Student: How does a binder grip a surface crowded with arginine and lysine, with a few hydrophobic side chains in between? That is the problem at this site on the ribonuclease P protein component from Hyphomicrobiales.

The target sequence is: MLRLKKRSEFLAAARGVRLSRRGFVLQAIRRTPEDKDPARVGFTVTKKVGNAVIRNRVKRRLREVARLLGPEHLQSGWDYVLIGKYGALHLPFDSLCADFKGCVRDLASGKTDAKRRASGRSGHRKTSAGGSHLSGKPAGRNSQSSS

The starting 94-residue minibinder is: MSYREIIRRLENILEALYRMYRGEEVDEVEIIDAMIEILAEGPEDGDKEGMLRGLENILSRVRSLYRRAEPRYREIILEMILVVEKLIRIVRSQ

A model of the two together, with the target as the first chain:
């Protein structure tokens, strides 16, 4: 598991699939089908969450979640961005981990915020939607709907 | 993020791109970070028709700038086009 470093890579993932949880939003995009490099993960926290101390604390908690769970759960050929929400500051660490695992599992099965909204299923925050996606495995399908 | 706030932030970015086009120094990192933040927060449900009109107006203007821009500026202007296009798709699917 590698780190995203370039801002252009963050923008590309931001245009991909979006899944929301209490402590974070996951943005994800499949690189080209030929790309077999390890999963890459980036972290950001928007300014509305708090000052730099608060934002860094949220980032640290999410980096630890990804460090522990990313190698087993994140898929090669994909770029991921975890966007910290205020809730990540105080949620139990085990809850962040459980939400991370469920979020990645839902991504792999094609359950996105846009798809959940359309079906009337629970999304834990307002969805942002875009592009059309086919549901299913991230590695073999265009599951990057952001509706 | 509310419709008004998204439009305000996109207008600020477009103004920065116009300043760059005119030869002024701009902080490109700040421009890219603003784009990342808009997509990170995402639009709220609301006045879909009004939001689409505002986004399409901005899209037309940034596309016009792209066509006039020197090659060295086209990459960052293209990023804004792609961001606005993504926002339009998000709003249309609401």
């Amino acid at each position: 598991m590698l780190r995203l470093k370039k801002r252009s890579e963050f923008l590309a993932a931001a245009r991909g699939v979006r899944l929301s949880r209490r402590g974070f939003v996951l943005q994800a995009i499949r690189r080209t089908p030929e790309d077999k490099d390890p999963a890459r993960v980036g972290f950001t926290v928007t300014k509305k969450v708090g000052n730099a101390v608060i934002r860094n604390r949220v980032k640290r908690r999410l980096r630890e979640v990804a460090r522990l769970l990313g190698p087993e759960h994140l898929q090669s050929g994909w770029d991921y961005v975890l966007i910290g929400k205020y809730g990540a500051l105080h949620l139990p660490f085990d809850s962040l981990c459980a939400d991370f695992k469920g979020c990645v599992r839902d991504l792999a099965s094609g359950k996105t915020d846009a798809k959940r909204r359309a079906s009337g299923r629970s999304g834990h925050r307002k969805t942002s939607a875009g592009g059309s996606h086919l549901s299913g495995k991230p590695a073999g399908r265009n599951s990057q709907s952001s509706s | 993020m509310s419709y008004r706030e998204i439009i305000r932030r996109l207008e600020n970015i477009l103004e920065a791109l116009y300043r760059m086009y005119r030869g002024e120094e701009v902080d490109e990192v700040e421009i890219i970070d603003a784009m990342i933040e808009i997509l990170a927060e995402g639009p709220e449900d609301g006045d879909k028709e009004g939001m689409l009109r505002g986004l399409e107006n901005i899209l037309s203007r940034v596309r016009s700038l792209y066509r006039r821009a020197e090659p060295r500026y086209r990459e960052i202007i293209l990023e804004m086009i792609l961001v606005v296009e993504k926002l339009i798709r998000i709003v249309r699917s609401q």

Tutor: It can pair with the charges, cover nonpolar carbon and hydrogen-bond to backbone. Here the binder's helix 2 runs across target R7, F10, L11 and A14 and reaches R18, T46, K47, K48 and I83, while helix 4 meets L11, R15 and G16. Every structure and outcome we discuss is a computed prediction, with no laboratory measurement behind it.

Student: Binder P43 lies in a loop and has no lasting contact with the target. If we introduced P43→A, should we expect the binder to improve?

Tutor: No, expect a large decline. Alanine makes no lasting contact either, yet the binder docks differently. The contacts don't explain this, though proline's rigidity may hold the loop after helix 2 in a useful shape.

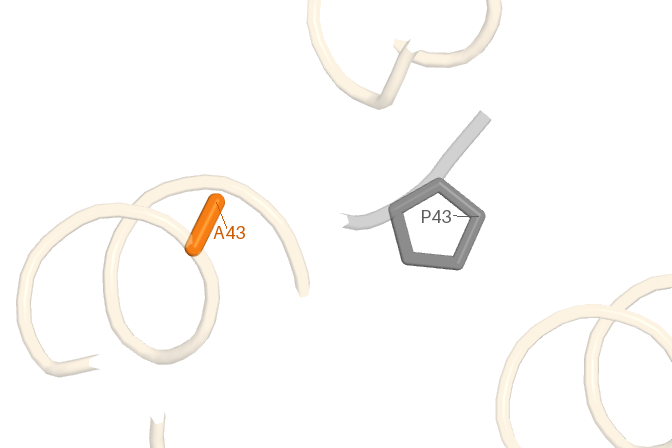
P43→A, with the old binder laid onto the new pose and no target residue near enough to draw; close-ups show old side chains in gray, new ones in orange and target residues in blue. Dashes in these pictures mark polar contacts in a single prediction; the text follows the consensus of the predictions, so the two can differ.

Student: Binder L39, in helix 2, rests against target A14, and its backbone hydrogen-bonds to R18. Gain, loss or no change from L39→E?

Tutor: A large predicted loss, and the binder can no longer be placed reliably. A carboxylate probably pays too much to shed its water beside the nonpolar A14.

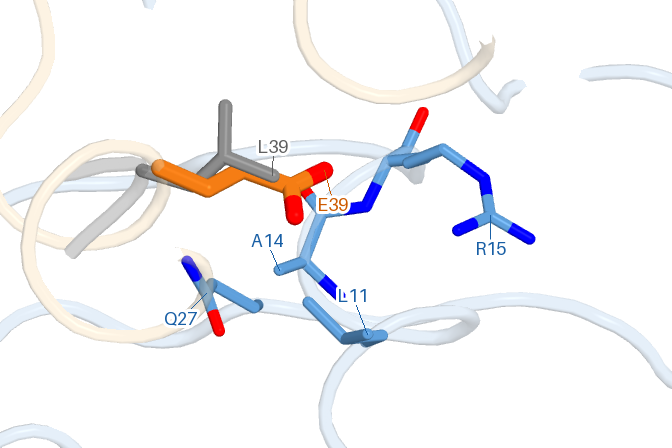
L39→E laid onto the earlier design's pose, with target L11, A14, R15 and Q27.

Student: Next door, binder A40 touches target I83 and also bonds to R18 through its backbone. Suppose A40→Q were present. Would this become a poorer binder?

Tutor: No, it is predicted to be about as good as before, so we keep alanine. Glutamine retains both interactions, though the pose shifts and binder E37 lets go of target T46 and K47. There seems to be room for a longer, flexible side chain, but no net reward.

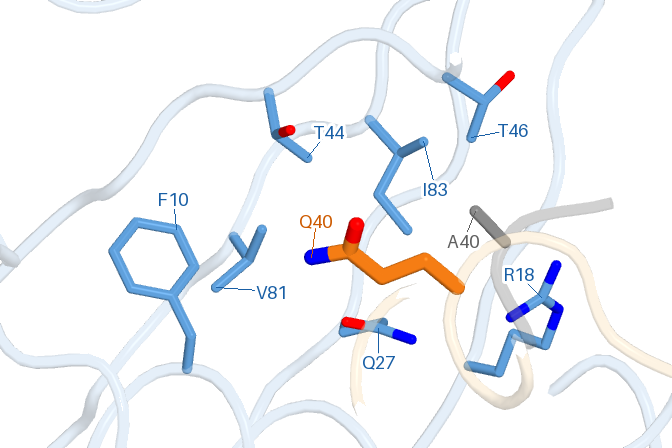
A40→Q, with target F10, R18, Q27, T44, T46, V81 and I83.

Student: In helix 4, binder L82 lies against target R15. Is L82→I likely to be harmful to binding?

Tutor: Yes, likely harmful. Isoleucine still meets R15, but the pose moves. It branches at the beta carbon, right beside the backbone, which may suit the helix less well or change its fit along the arginine's carbon chain.

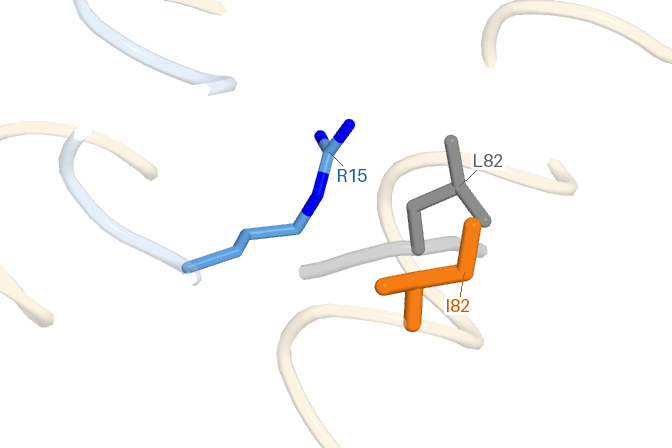
L82→I, with target R15.

Student: Back to binder L39, the leucine on target A14. Does L39→R make this a better binder?

Tutor: No, a far worse one in the prediction, again with no dependable placement. Since both charges fail, the likely need is an uncharged, hydrophobic side chain. The starting sequence remains the working design.

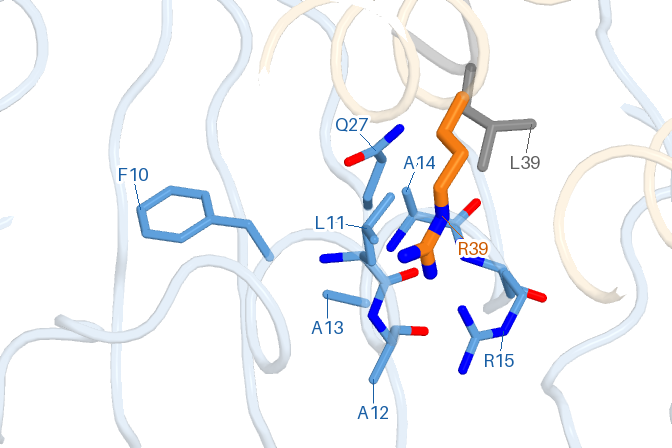
L39→R laid onto the earlier design's pose, with target F10, L11, A12, A13, A14, R15 and Q27.

Student: Binder E41, in helix 2, sits against target T46 and K48, with a backbone hydrogen bond to R18. Is binding worse or better with E41→R?

Tutor: Neither; predicted binding is essentially unchanged, and glutamate stays. In a shifted pose, arginine still touches T46 and K48, despite losing the R18 bond and bringing a positive charge near K48. That suggests a long, flexible chain matters more here than its charge.

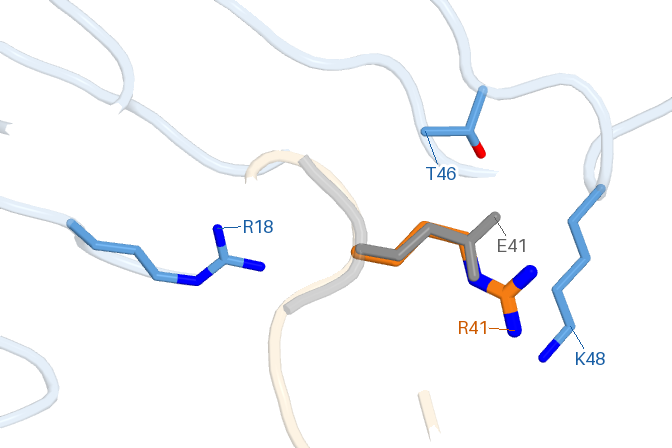
E41→R, with target R18, T46 and K48.

Student: Binder E56, in helix 3, has no consistent contact with the target. If we introduced E56→R, should we expect an improvement?

Tutor: Yes, improvement is expected, and R56 joins the working design. The pose shifts, but the arginine makes no consistent contact either, so the gain has no direct explanation at the interface.

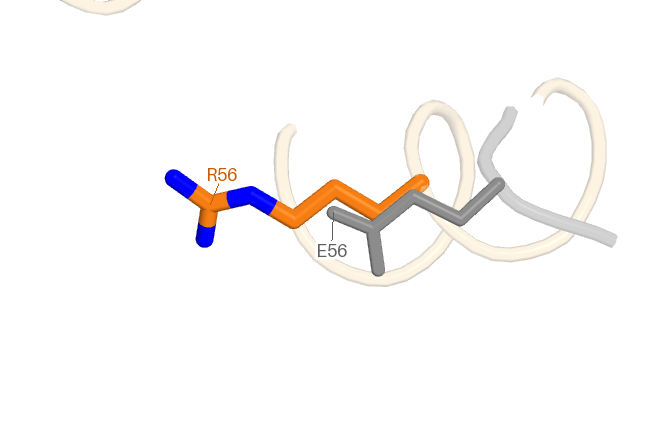
E56→R, with no target residue near enough to draw.

Student: With R56 in place, binder L82 still meets target R15. Gain, loss or no change from L82→I now?

Tutor: Loss, and this time the predicted drop is large. Isoleucine keeps touching R15, so merely having that contact is apparently not enough.

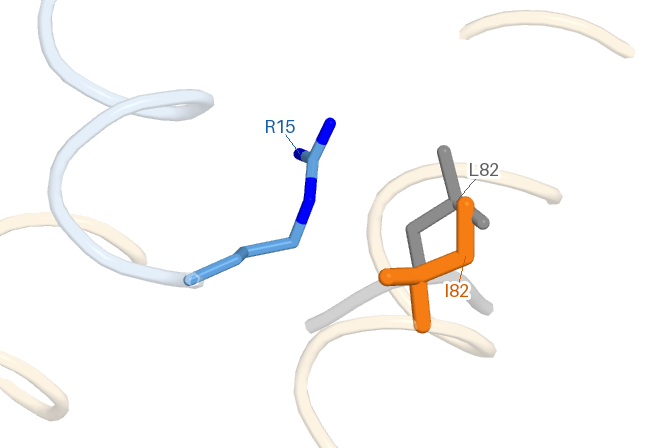
L82→I in the R56 design, with target R15.

Student: Return to binder A40, with its I83 contact and backbone bond to R18. Suppose A40→T were present. Would the binder be poorer?

Tutor: Yes, far poorer, by prediction. Threonine keeps both and adds target T46, but binder I36 loses F10, and E37 loses T46 and K47. The larger glutamine was tolerated, so I suspect branching near the backbone rather than size. Glutamine also displaced E37, which makes the lost F10 contact the more telling difference.

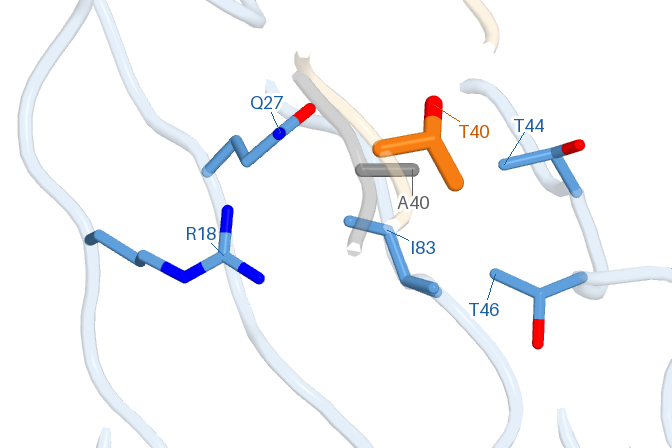
A40→T, with target R18, Q27, T44, T46 and I83.

Student: Binder E37 itself, in helix 2, touches target T46 and hydrogen-bonds to the backbone of K47. Is E37→M likely to be harmful?

Tutor: Yes, likely harmful. Methionine reaches T46 and I83 but cannot replace that hydrogen bond. The binder shifts: its E30 gains a salt bridge to K47, while its V29 and D33 stop resting against R7. The cost may come from this wider rearrangement, since the K47 bond also vanished with A40→Q without a net penalty.

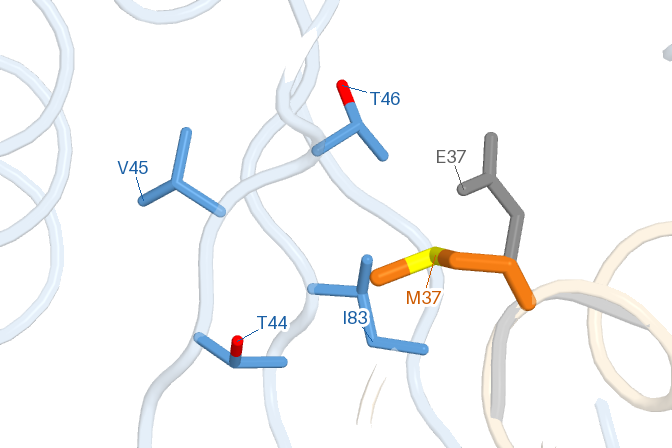
E37→M, with the old binder laid onto the new pose and target T44, V45, T46 and I83 drawn.

Student: Binder I90, late in helix 4, makes no sustained contact with the target. Does I90→L make this a better binder?

Tutor: Yes, the prediction says it does, and the working design now carries R56 and L90. Leucine just grazes target R18. That small contact may help, as may leucine's greater preference for helices.

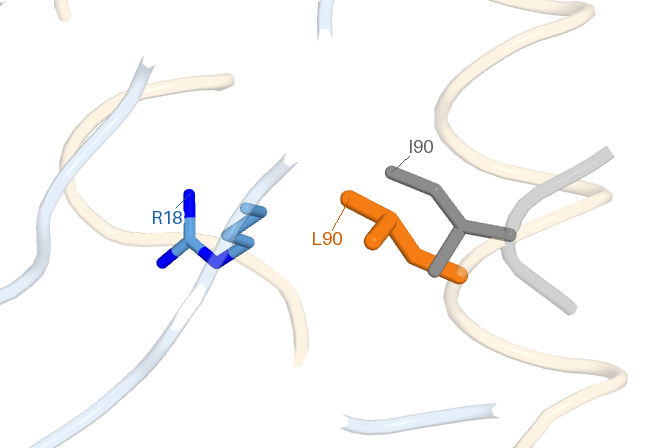
I90→L, with target R18.

Student: On that background, binder L82 again lies against target R15. Is binding worse or better with L82→I?

Tutor: Predicted binding is much worse, although the R15 contact survives. The same direction on three backgrounds suggests that side-chain shape matters here, since the two residues are isomers.

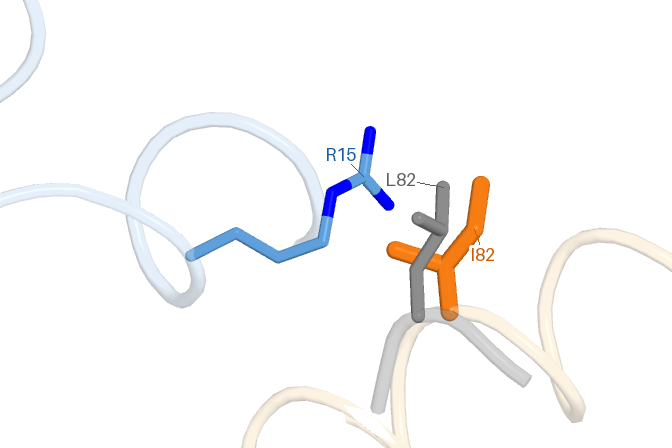
L82→I in the design carrying R56 and L90, with target R15.

Student: Binder E41 now hydrogen-bonds to target T46, besides touching T46 and K48 and bonding to R18 through its backbone. If we introduced E41→W, should we expect improvement?

Tutor: No, expect a steep decline. Tryptophan loses the T46 hydrogen bond and keeps the rest. Arginine was tolerated earlier without that bond, so the bulky, rigid ring may be the greater problem in this polar spot.

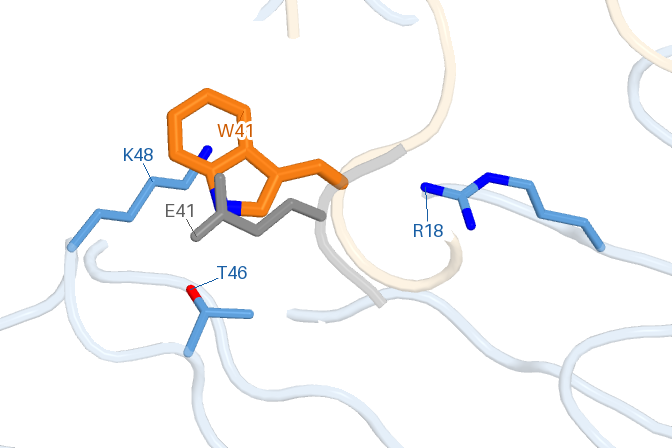
E41→W, with target R18, T46 and K48.

Student: Binder E75, in helix 4, has no regular partner on the target. Gain, loss or no change from E75→K?

Tutor: A predicted gain, so K75 joins R56 and L90 in the working design. Lysine finds no regular partner either, leaving the reason unclear. Like E56→R, it makes the binder more positive, so simple attraction to this basic target is an unlikely cause.

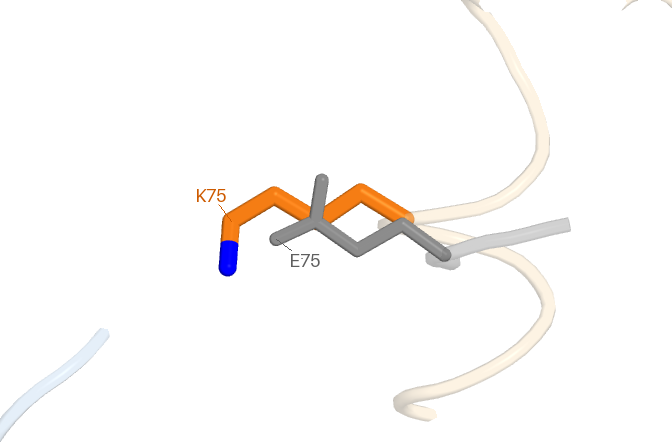
E75→K, with no target residue near enough to draw.

Student: Binder M35, in helix 2, leans on target L11. Suppose M35→V were present. Would this become a poorer binder?

Tutor: Yes, the prediction is a poorer one. Valine only brushes L11, and binder I36 loses its contact with F10. The shorter, branched side chain probably cannot cover the hydrophobic patch as methionine does.

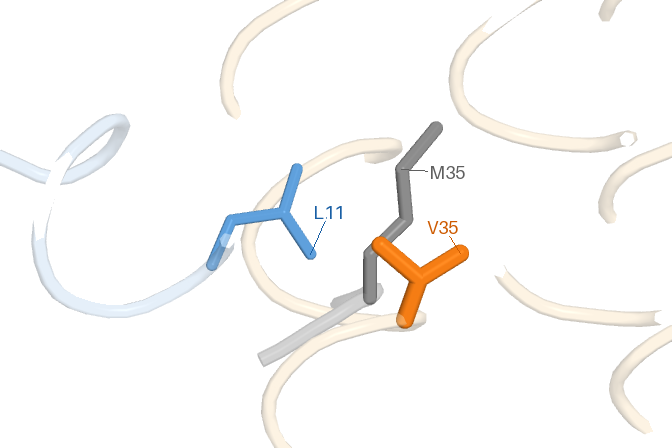
M35→V, with target L11.

Student: Consider binder L82 again, against target R15. Is L82→M likely to be harmful?

Tutor: No, likely neutral, and leucine stays. Methionine also lies against R15. Like leucine, it has no beta branch, which supports the idea that branching is isoleucine's drawback.

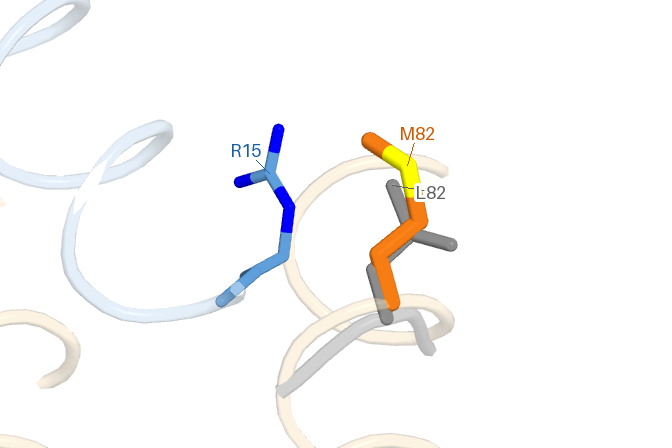
L82→M, with target R15.

Student: Which design comes out best overall?

Tutor: The one with E56→R + I90→L + E75→K. It is predicted to be far better than the start, with a confidently modelled interface in which binder L90 now rests on target R18.

Its sequence is: MSYREIIRRLENILEALYRMYRGEEVDEVEIIDAMIEILAEGPEDGDKEGMLRGLRNILSRVRSLYRRAEPRYRKIILEMILVVEKLIRLVRSQ

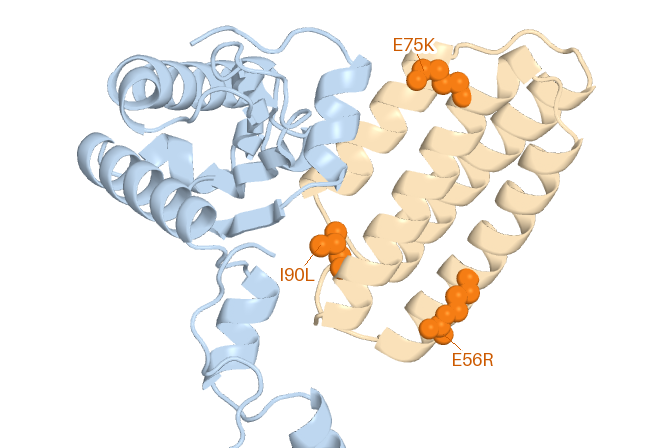
The whole final complex, with the target in pale blue, the binder in pale orange and side chains that differ from the start as orange spheres.

Student: So what does this target want from a binder?

Tutor: The predictions favor hydrophobic cover from helix 2, with binder I32, M35, I36 and L39 over target R7, F10, L11 and A14. Position 35 seems to need reach, and position 39 a nonpolar side chain. The binder's backbone at 39 to 41 hydrogen-bonds to R18, with alanine or glutamine accepted at 40 and glutamate or arginine at 41. Glutamate at 37 suits the backbone of K47. Binder D33 and E79 form salt bridges to R7 and R15, and K86 bonds to the backbone of G16, though no substitution tests these.

In helix 4, the predictions favor leucine or methionine at 82 against R15, and leucine at 90 beside R18. Away from the target, they favor keeping P43 and adopting R56 and K75, for reasons the contacts leave open. They argue against charge at 39, methionine at 37, tryptophan at 41, and the beta-branched residues tried at 35, 40 and 82.